# Side-chain changes at a nanobody interface with acylphosphatase

The starting design was a 117-residue nanobody set against a helix and the neighbouring strands and loop of a fungal acylphosphatase.

Target sequence: MAKRIAFEVYGLVQGVCFRDFTQRRANSYGITGWCRNTAQGSVQGEAQGEEEPLGKLMKDISSGPSHARVDGVDKTDIELKEGETKFQVVR

Starting nanobody: QVQLVESGGGLVQSGDSLRLSCTASGRLSSLLAIGWYRQAPGKRRELVADIWSSGNINYADSVKGRFTISRDNTKDTVYLQMNSLKPEDTAVYYCNALSRSTLQFYWGKGTQVTVSS

Co-folded model of the target and the binder:
Amino acid sequence: MAKRIAFEVYGLVQGVCFRDFTQRRANSYGITGWCRNTAQGSVQGEAQGEEEPLGKLMKDISSGPSHARVDGVDKTDIELKEGETKFQVVR
Amino acid sequence: QVQLVESGGGLVQSGDSLRLSCTASGRLSSLLAIGWYRQAPGKRRELVADIWSSGNINYADSVKGRFTISRDNTKDTVYLQMNSLKPEDTAVYYCNALSRSTLQFYWGKGTQVTVSS
């Protein structure tokens, strides 16, 4: 059963390819959604998919790519969105 | 609320084996995944192995062929059999679980594994 989450990742997470890392992992798992850098220095987004793929993505963003330091991840269940076909980095 | 208790760590010689255990306070069936991470001094915490509710098992490349993860649902316990240990395996090993319903992570306090040459 699909679910959708809003997430925000804190730490040393900008300028370390975090968004590209998230996009590659999400698409490899069949997850749709988006992520972006915020003005506050975090990475935020939304992810939608099946529970196990979403769990894999949550593990990935909690670790981050090799030059990142993840200090925390906030997650909130949100309503499903129809019509998404991929995970994209957005502005 | 899931509590995770690790045991089985210790000091061993290169080439030895150890078995780690992690007992969950609730049913393993309420978890989407359970497994092991490790952290050596000055290094990032890294995935060692995990078991997913689907039955999928993953291993870090550095431990494939030497470590085996397994679970006993009747005891709500997951095991990590570590064979052919190397000094590079020295780390604190943490049990980690991912809740199915909330996608929240739970961590044990960790157990030290030290492998001397």
């Amino acid at each position: 059963m699909a679910k959708r989450i809003a997430f925000e990742v804190y730490g040393l997470v900008q300028g370390v390819c975090f968004r590209d890392f998230t996009q590659r992992r999400a698409n490899s798992y069949g997850i749709t959604g988006w992520c972006r850098n915020t003005a506050q220095g975090s990475v935020q987004g939304e992810a939608q998919g099946e529970e196990e793929p979403l769990g894999k993505l949550m593990k990935d963003i909690s670790s981050g790519p090799s030059h990142a330091r993840v200090d925390g991840v906030d997650k909130t269940d949100i309503e499903l969105k129809e019509g998404e076909t991929k995970f994209q980095v957005v502005r | 609320q899931v509590q995770l208790v690790e045991s089985g760590g210790g000091l061993v010689q290169s080439g030895d084996s150890l078995r780690l255990s992690c007992t969950a306070s609730g049913r393993l069936s309420s978890l989407l995944a359970i497994g092991w991470y490790r952290q050596a001094p000055g290094k990032r915490r890294e995935l060692v192995a995990d078991i997913w509710s689907s039955g999928n098992i993953n291993y870090a490349d550095s431990v494939k062929g030497r470590f085996t993860i397994s679970r006993d649902n009747t005891k709500d316990t997951v095991y990590l059999q570590m064979n052919s240990l190397k000094p590079e395996d020295t780390a604190v090993y943490y049990c980690n679980a991912l809740s199915r319903s909330t996608l929240q992570f739970y961590w044990g306090k960790g157990t030290q594994v030290t492998v001397s040459s």

Residues are numbered sequentially along each chain, not by an antibody scheme. All structures were computed, as was every judgment of whether a swap strengthened, weakened or preserved binding; nothing was measured.

The binder's Trp52, in CDR2, lay across Glu52, Gly55, Lys56 and Lys59 of the target helix. Beside it, binder Asp50 formed a salt bridge with target Lys59, while binder Ser54 and Asn56 hydrogen-bonded to target Glu52. Leu32 of CDR1 rested against target Glu51 and Glu52.

In CDR3, Leu98 covered target Gly55, Arg100 paired with target Glu51, Ser101 made a backbone hydrogen bond to target Lys3, and Phe105 leaned on target Met58 and Lys59. The framework's Arg44 hydrogen-bonded to the target backbone from Ser63 to Ser66.

Each design was built on, and compared with, the best one so far, called the reference. All swaps were in the binder.

## The loops along the target helix

The first design combined S30R, N56S, R100K and F105D. In simulations of the complex, it bound about as favorably as the reference, which was retained. Binder Asp105 traded the phenylalanine's packing for salt bridges to target Lys59 and Lys75, while binder Asp50 lost its bridge to Lys59. Ser56 gave up the hydrogen bond to target Glu52, Lys100 touched target Glu51 without a salt bridge, and position 30 still had no stable contact. New contacts from binder Asn96, Leu98 and Leu103 may have helped offset these losses.

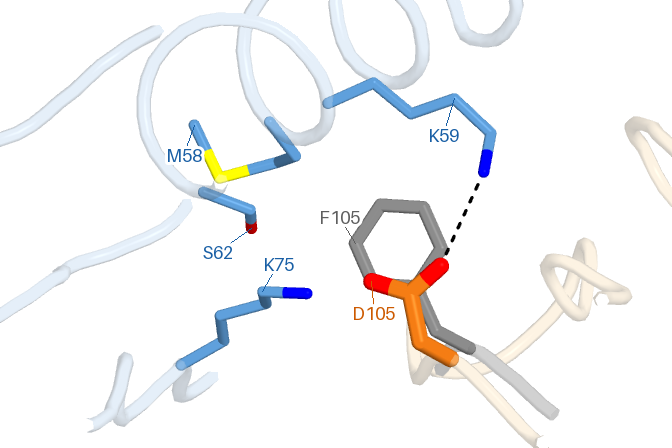
F105D near target Met58, Lys59, Ser62 and Lys75, with the old side chain in gray, the new one in orange and target residues in blue. Throughout, dashed lines are the polar contacts of just the one model drawn; the text counts only contacts that most of the models share.

N56R with F105Y was a heavy loser for predicted binding, and the complex could not be modelled reliably. A long arginine had replaced the asparagine bonded to target Glu52, and a hydroxyl had been added to the ring against target Met58 and Lys59. Crowding or repulsion from target Lys56 was possible, but neither swap could be blamed individually.

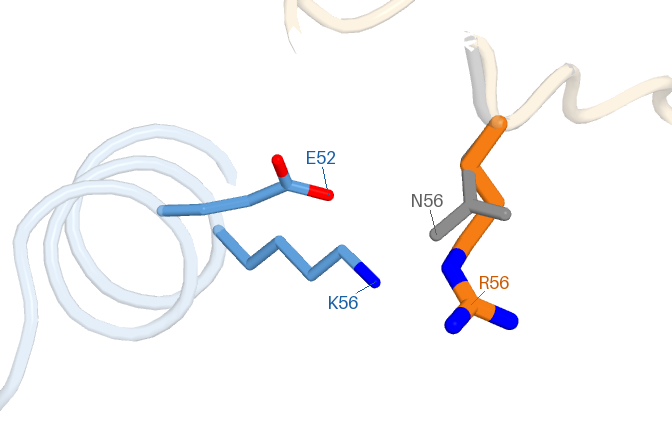
N56R near target Glu52 and Lys56, with the variant overlaid on the earlier pose.

With L103R engineered in, the target was predicted to find the binder a far looser partner. No dependable binding arrangement emerged. The leucine had only grazed the target between its helix and strands, near Ile5, Leu54 and Gly55. A large charged group probably fitted poorly in this partly nonpolar site, flanked by target Lys3 and Lys75.

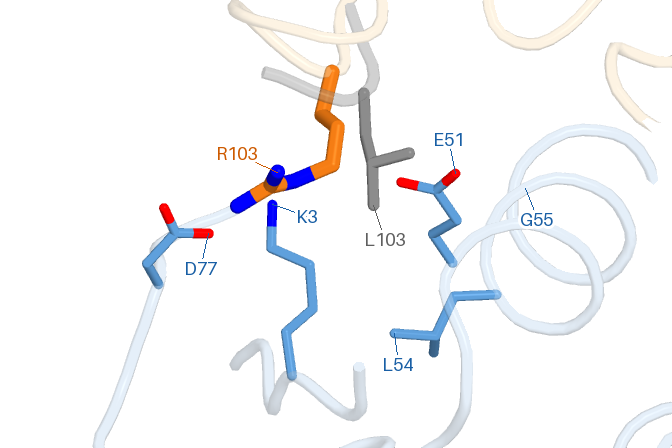
L103R overlaid on the earlier pose, near target Lys3, Glu51, Leu54, Gly55 and Asp77.

After L32Y, the binder was expected to bind much more loosely, and its placement became uncertain. The leucine had fitted against target Glu51 and Glu52, where a longer, rigid tyrosine may have lacked room.

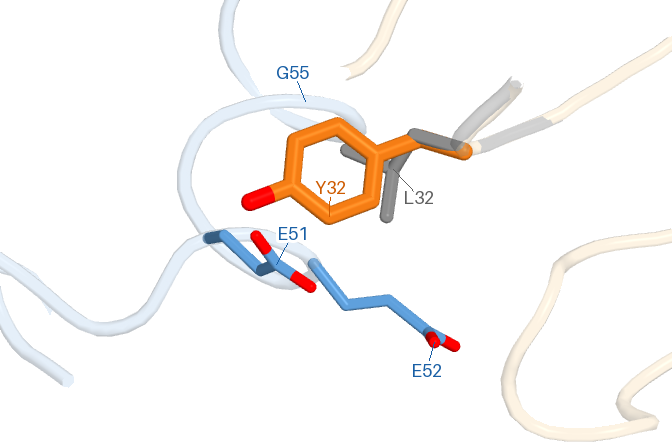
L32Y overlaid on the earlier pose, near target Glu51, Glu52 and Gly55.

Next to the reference, the S53K design was predicted to bind about equally well, and it was not kept. Serine and lysine alike only brushed target Glu52. Placing a positive charge near that acid was not enough to form a salt bridge.

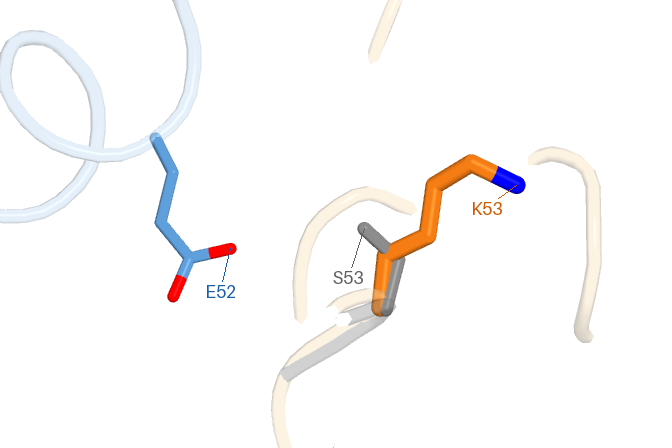
S53K beside target Glu52.

The design carrying S53Q, N96Y, R100L and F105W bound far less favorably in simulations, with no trustworthy pose. Leu100 could not replace the arginine's salt bridge to target Glu51. Tyr96 and Trp105 both added bulk near target Lys59, and Gln53 lengthened a peripheral side chain. Lost charge pairing and crowding were both plausible causes.

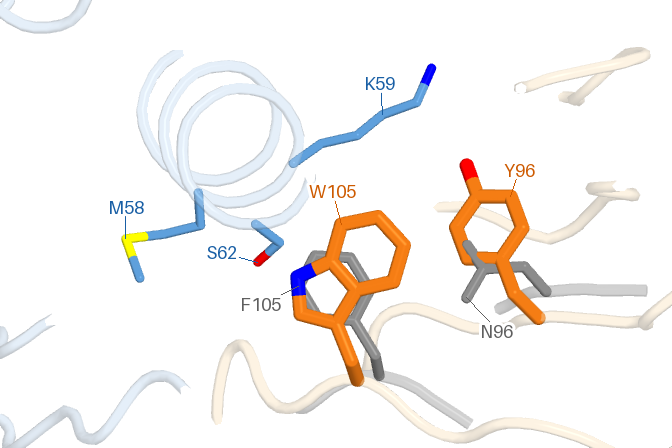
F105W and N96Y near target Met58, Lys59 and Ser62.

W52H on its own was a major loser for computed binding and left the binder without a well-defined position. The tryptophan had spanned target Glu52 to Lys59, passing over Gly55. Glycine leaves a flat patch on a helix, and the smaller, more polar histidine probably could not cover it and the adjacent side chains as well.

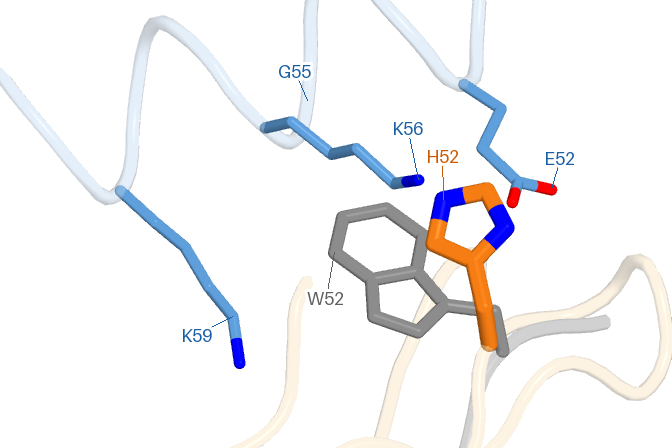
W52H overlaid on the earlier pose, near target Glu52, Gly55, Lys56 and Lys59.

## CDR3 between the helix and the strands

Given Q104E and F105M, the binder was predicted to be a tighter partner for the target, and this design became the reference. Glu104 turned a glancing contact with target Lys75 into a salt bridge. Met105 still lay against target Lys59 but no longer against Met58, which binder Leu103 now covered. Binder Tyr37 and Leu98 also closed onto Lys59. The flexible methionine may have let its neighbours settle, although its effect could not be separated from that of the new charge.

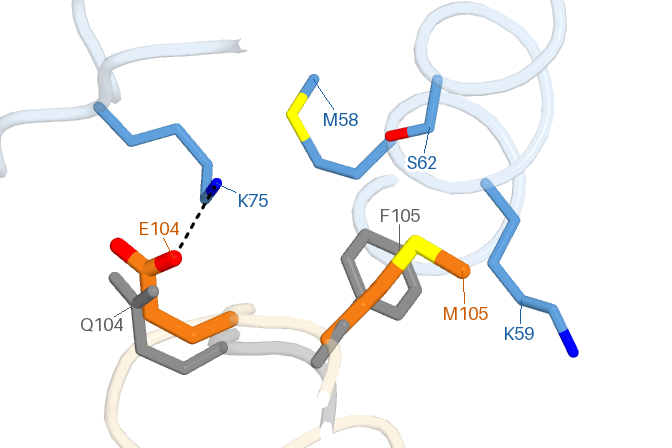
F105M and Q104E near target Met58, Lys59, Ser62 and Lys75.

After N56S, L98M, S101K and T102A, the binder was predicted to bind tighter again, and all four swaps were carried forward. Met98 preserved the leucine's packing on target Gly55 and Lys59. Position 101, by then only loosely touching target Lys3, gained backbone hydrogen bonds to Lys3 and Glu51 as a lysine, while Ala102 made little contact. Ser56 lost the hydrogen bond to target Glu52, but binder Ser54 added a backbone bond to it. Binder Leu103 moved from target Lys75 onto Leu54 and Gly55, suggesting a better-seated loop without singling out any swap.

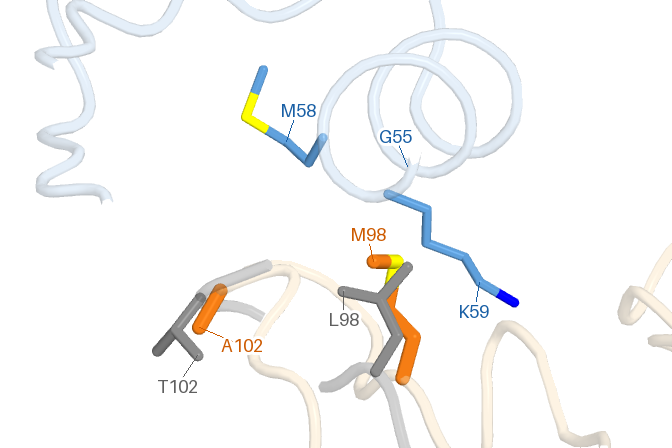
L98M and T102A, with target Gly55, Met58 and Lys59.

Against this reference, a design with L32F, D50L, N58M and L103R was predicted to bind far worse and yielded no credible complex. Leu50 removed the acid that paired with target Lys59, Phe32 enlarged the side chain against target Glu51 and Glu52, and Met58 replaced a binder residue that had scarcely reached target Lys56. L103R had been highly damaging alone and may have been sufficient here too.

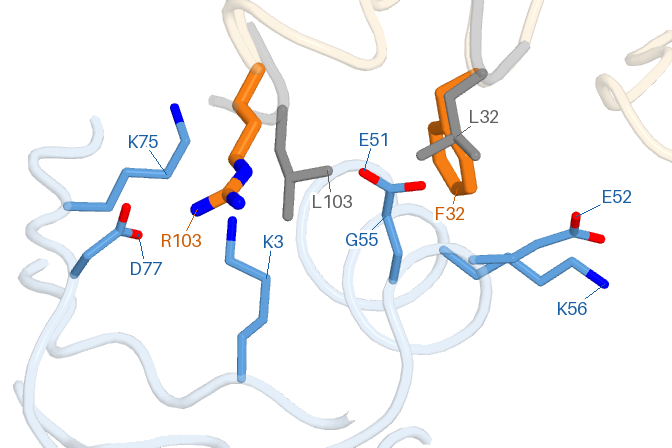
L103R and L32F overlaid on the earlier pose, near target Lys3, Glu51, Glu52, Gly55, Lys75 and Asp77.

In simulations, the design with M98T, K101D, L103Y and E104D bound far less favorably than the reference. The short Thr98 left target Gly55 and hardly reached Lys59. Asp101 lost the backbone bonds to the target, and binder Arg44 lost its bond to target Ser66, although Asp104 kept the bridge to target Lys75. Tyr103 touched more of the target than leucine had, from Ile5 across the helix to Lys75, but that broader contact did not rescue the design.

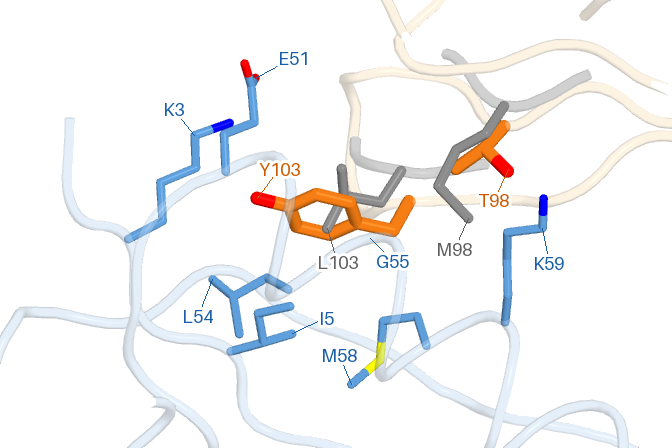
L103Y and M98T near target Lys3, Ile5, Glu51, Leu54, Gly55, Met58 and Lys59.

S99A was a winner for predicted binding and became the reference. Neither serine nor alanine held a steady contact with the target, so the effect was probably indirect, through the shape of CDR3. Binder Arg100 gained a backbone hydrogen bond to target Lys3, Ala102 gained one to target Asp77, and Leu103 settled against Lys3. In exchange, binder Lys101 lost its backbone bonds and Tyr37 drew away from target Lys59.

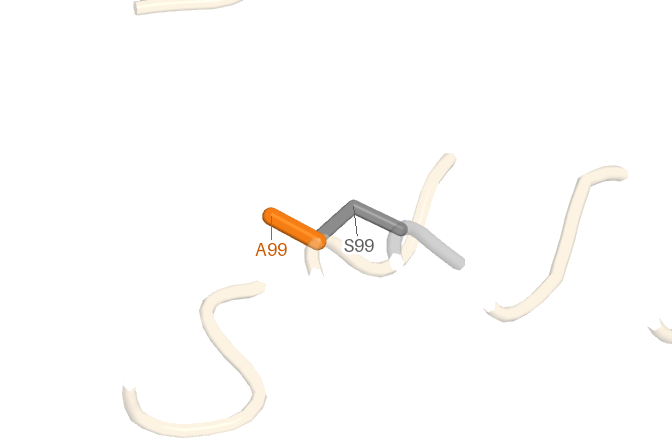
S99A, with no target residue near enough to be drawn.

## The charged rim and the nonpolar patch

With A33S, S54Q, R100K and E104Q introduced, the target was expected to find the binder an essentially unchanged partner, and the reference stood. Lys100 kept the backbone bond to target Lys3 and the packing on Glu51, but not the salt bridge. Gln54 lost the hydrogen bond to target Glu52, which binder Ser56 took up. Glu104 had only skimmed target Lys75 in this reference, whereas Gln104 bonded to its backbone. Ser33, like alanine, scarcely met target Lys59. These peripheral polar contacts appeared to be exchangeable.

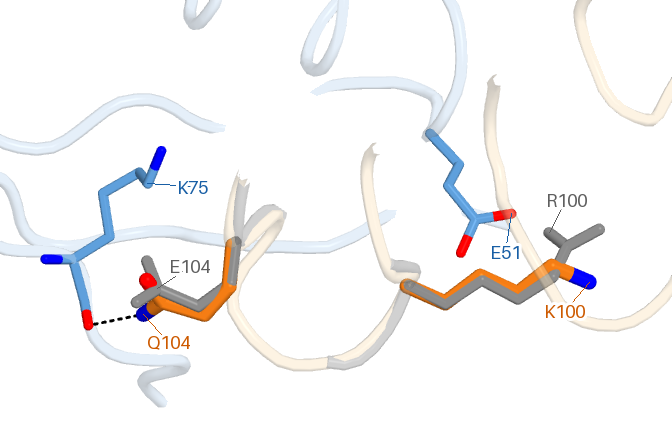
R100K and E104Q with target Glu51 and Lys75.

After L103K, the binder was predicted to bind more loosely, and the swap was dropped. The leucine had nestled against target Lys3, Ile5, Leu54 and Met58. Lysine still reached Ile5 and Met58, and added a salt bridge to Glu51 and a backbone bond to Lys75. However, it left Lys3 and Leu54, and binder Arg100 lost its bond to target Lys3. The new charge pair apparently did not repay the loss of leucine's compact nonpolar fit.

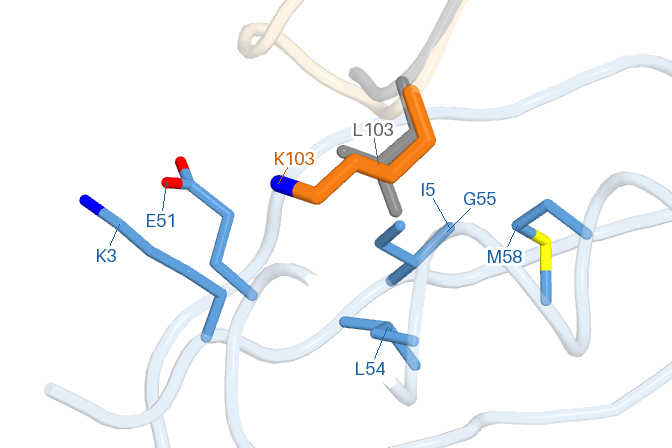
L103K among target Lys3, Ile5, Glu51, Leu54, Gly55 and Met58.

Next to the reference, the design with L32F, A102R, L103F and E104K was predicted to bind worse. Phe32 was accommodated against target Glu51 and Glu52, and Phe103 spread across target Ile5 and the helix. But Arg102 lay on target Lys75 in place of the alanine's backbone bond to Asp77, and binder Met105 came off target Lys59. Lys104 remained marginal to the interface. Two added positive charges near target Lys75 may have contributed to the loss.

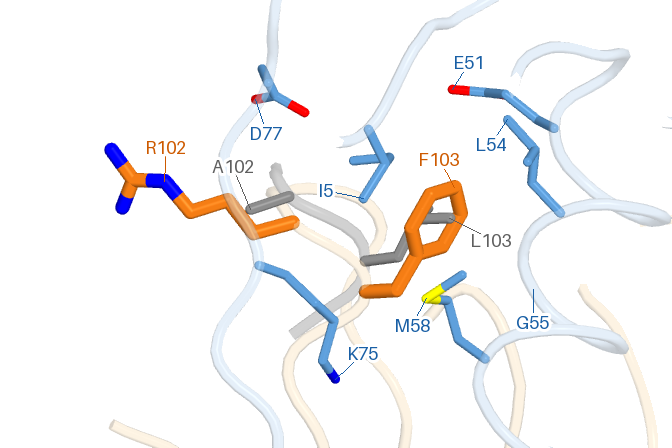
L103F and A102R near target Ile5, Glu51, Leu54, Gly55, Met58, Lys75 and Asp77.

## CDR1 and the start of the helix

The design with L32S and A33P bound far less favorably in simulations and adopted a different pose. Binder residue 32 moved from target Glu51 to hydrogen-bond with Asp74, and Pro33 lay on target Thr76, where alanine had been near Lys59. Removing the leucine's packing or constraining the backbone with proline could have destabilized the original arrangement.

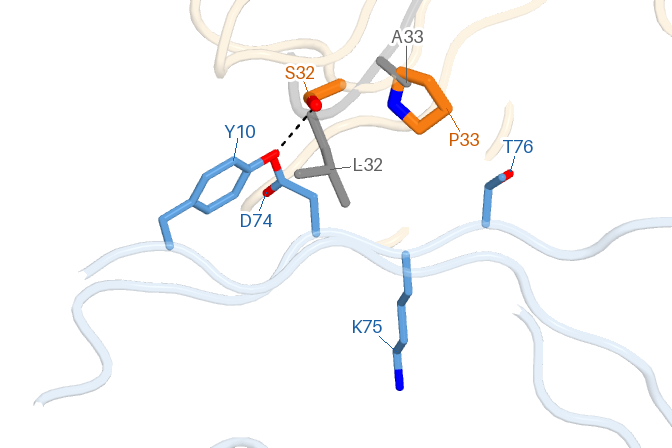
L32S and A33P near target Tyr10, Asp74, Lys75 and Thr76, with the old binder overlaid on the new pose.

The combination of L32K, S54A, R100P and E104G was a heavy loser for predicted binding, and no reliable pose was found. Proline has neither arginine's charge nor a backbone NH, so Pro100 put the links to target Glu51 and Lys3 at risk. Ala54 lacked the hydroxyl for target Glu52, Lys32 replaced a nonpolar contact with a charge, and Gly104 may have loosened CDR3. Their separate effects were unresolved.

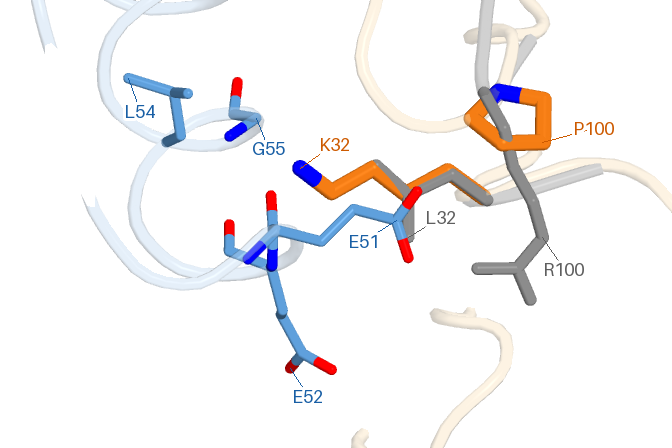
L32K and R100P overlaid on the earlier pose, near target Glu51, Glu52, Leu54 and Gly55.

## What the predictions favor at this site

The best design overall carried N56S, L98M, S99A, S101K, T102A, Q104E and F105M. It was predicted to bind far better than the starting nanobody, with a confidently modelled interface.

Final nanobody: QVQLVESGGGLVQSGDSLRLSCTASGRLSSLLAIGWYRQAPGKRRELVADIWSSGSINYADSVKGRFTISRDNTKDTVYLQMNSLKPEDTAVYYCNAMARKALEMYWGKGTQVTVSS

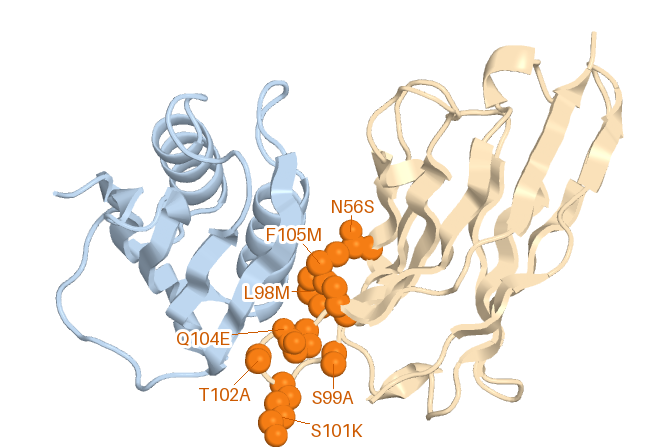
The final complex, with the target in pale blue, the binder in pale orange and the side chains changed from the start as orange spheres.

The predictions favored nonpolar cover for the target helix around Gly55 and Lys59: a broad tryptophan at binder position 52, a long nonpolar side chain such as methionine at 98, and methionine at 105. They also favored leucine at 103, against target Ile5, Leu54 and Met58, and leucine at 32, against target Glu51. Single swaps supported Trp52, Leu103 and Leu32 directly, whereas the methionines were introduced only alongside other changes.

Around this core, the best design paired binder Asp50 with target Lys59, Arg100 with Glu51, Ser54 with Glu52, and Arg44 with the loop backbone at Ser63 to Pro65. The two salt bridges and the Ser54 bond could each be lost without a net penalty when other contacts formed. Alanine was favored at 99, probably because it helped CDR3 make backbone hydrogen bonds to target Lys3 and Asp77.

The predictions argued against a positive charge at binder position 103, histidine at 52 and tyrosine at 32. Designs with aromatics at 103, larger rings at 105, or proline at 33 or 100 also fared poorly, though always in combination with other swaps. A compact fit and a well-seated CDR3 appeared to matter more than added bulk or extra charge pairs.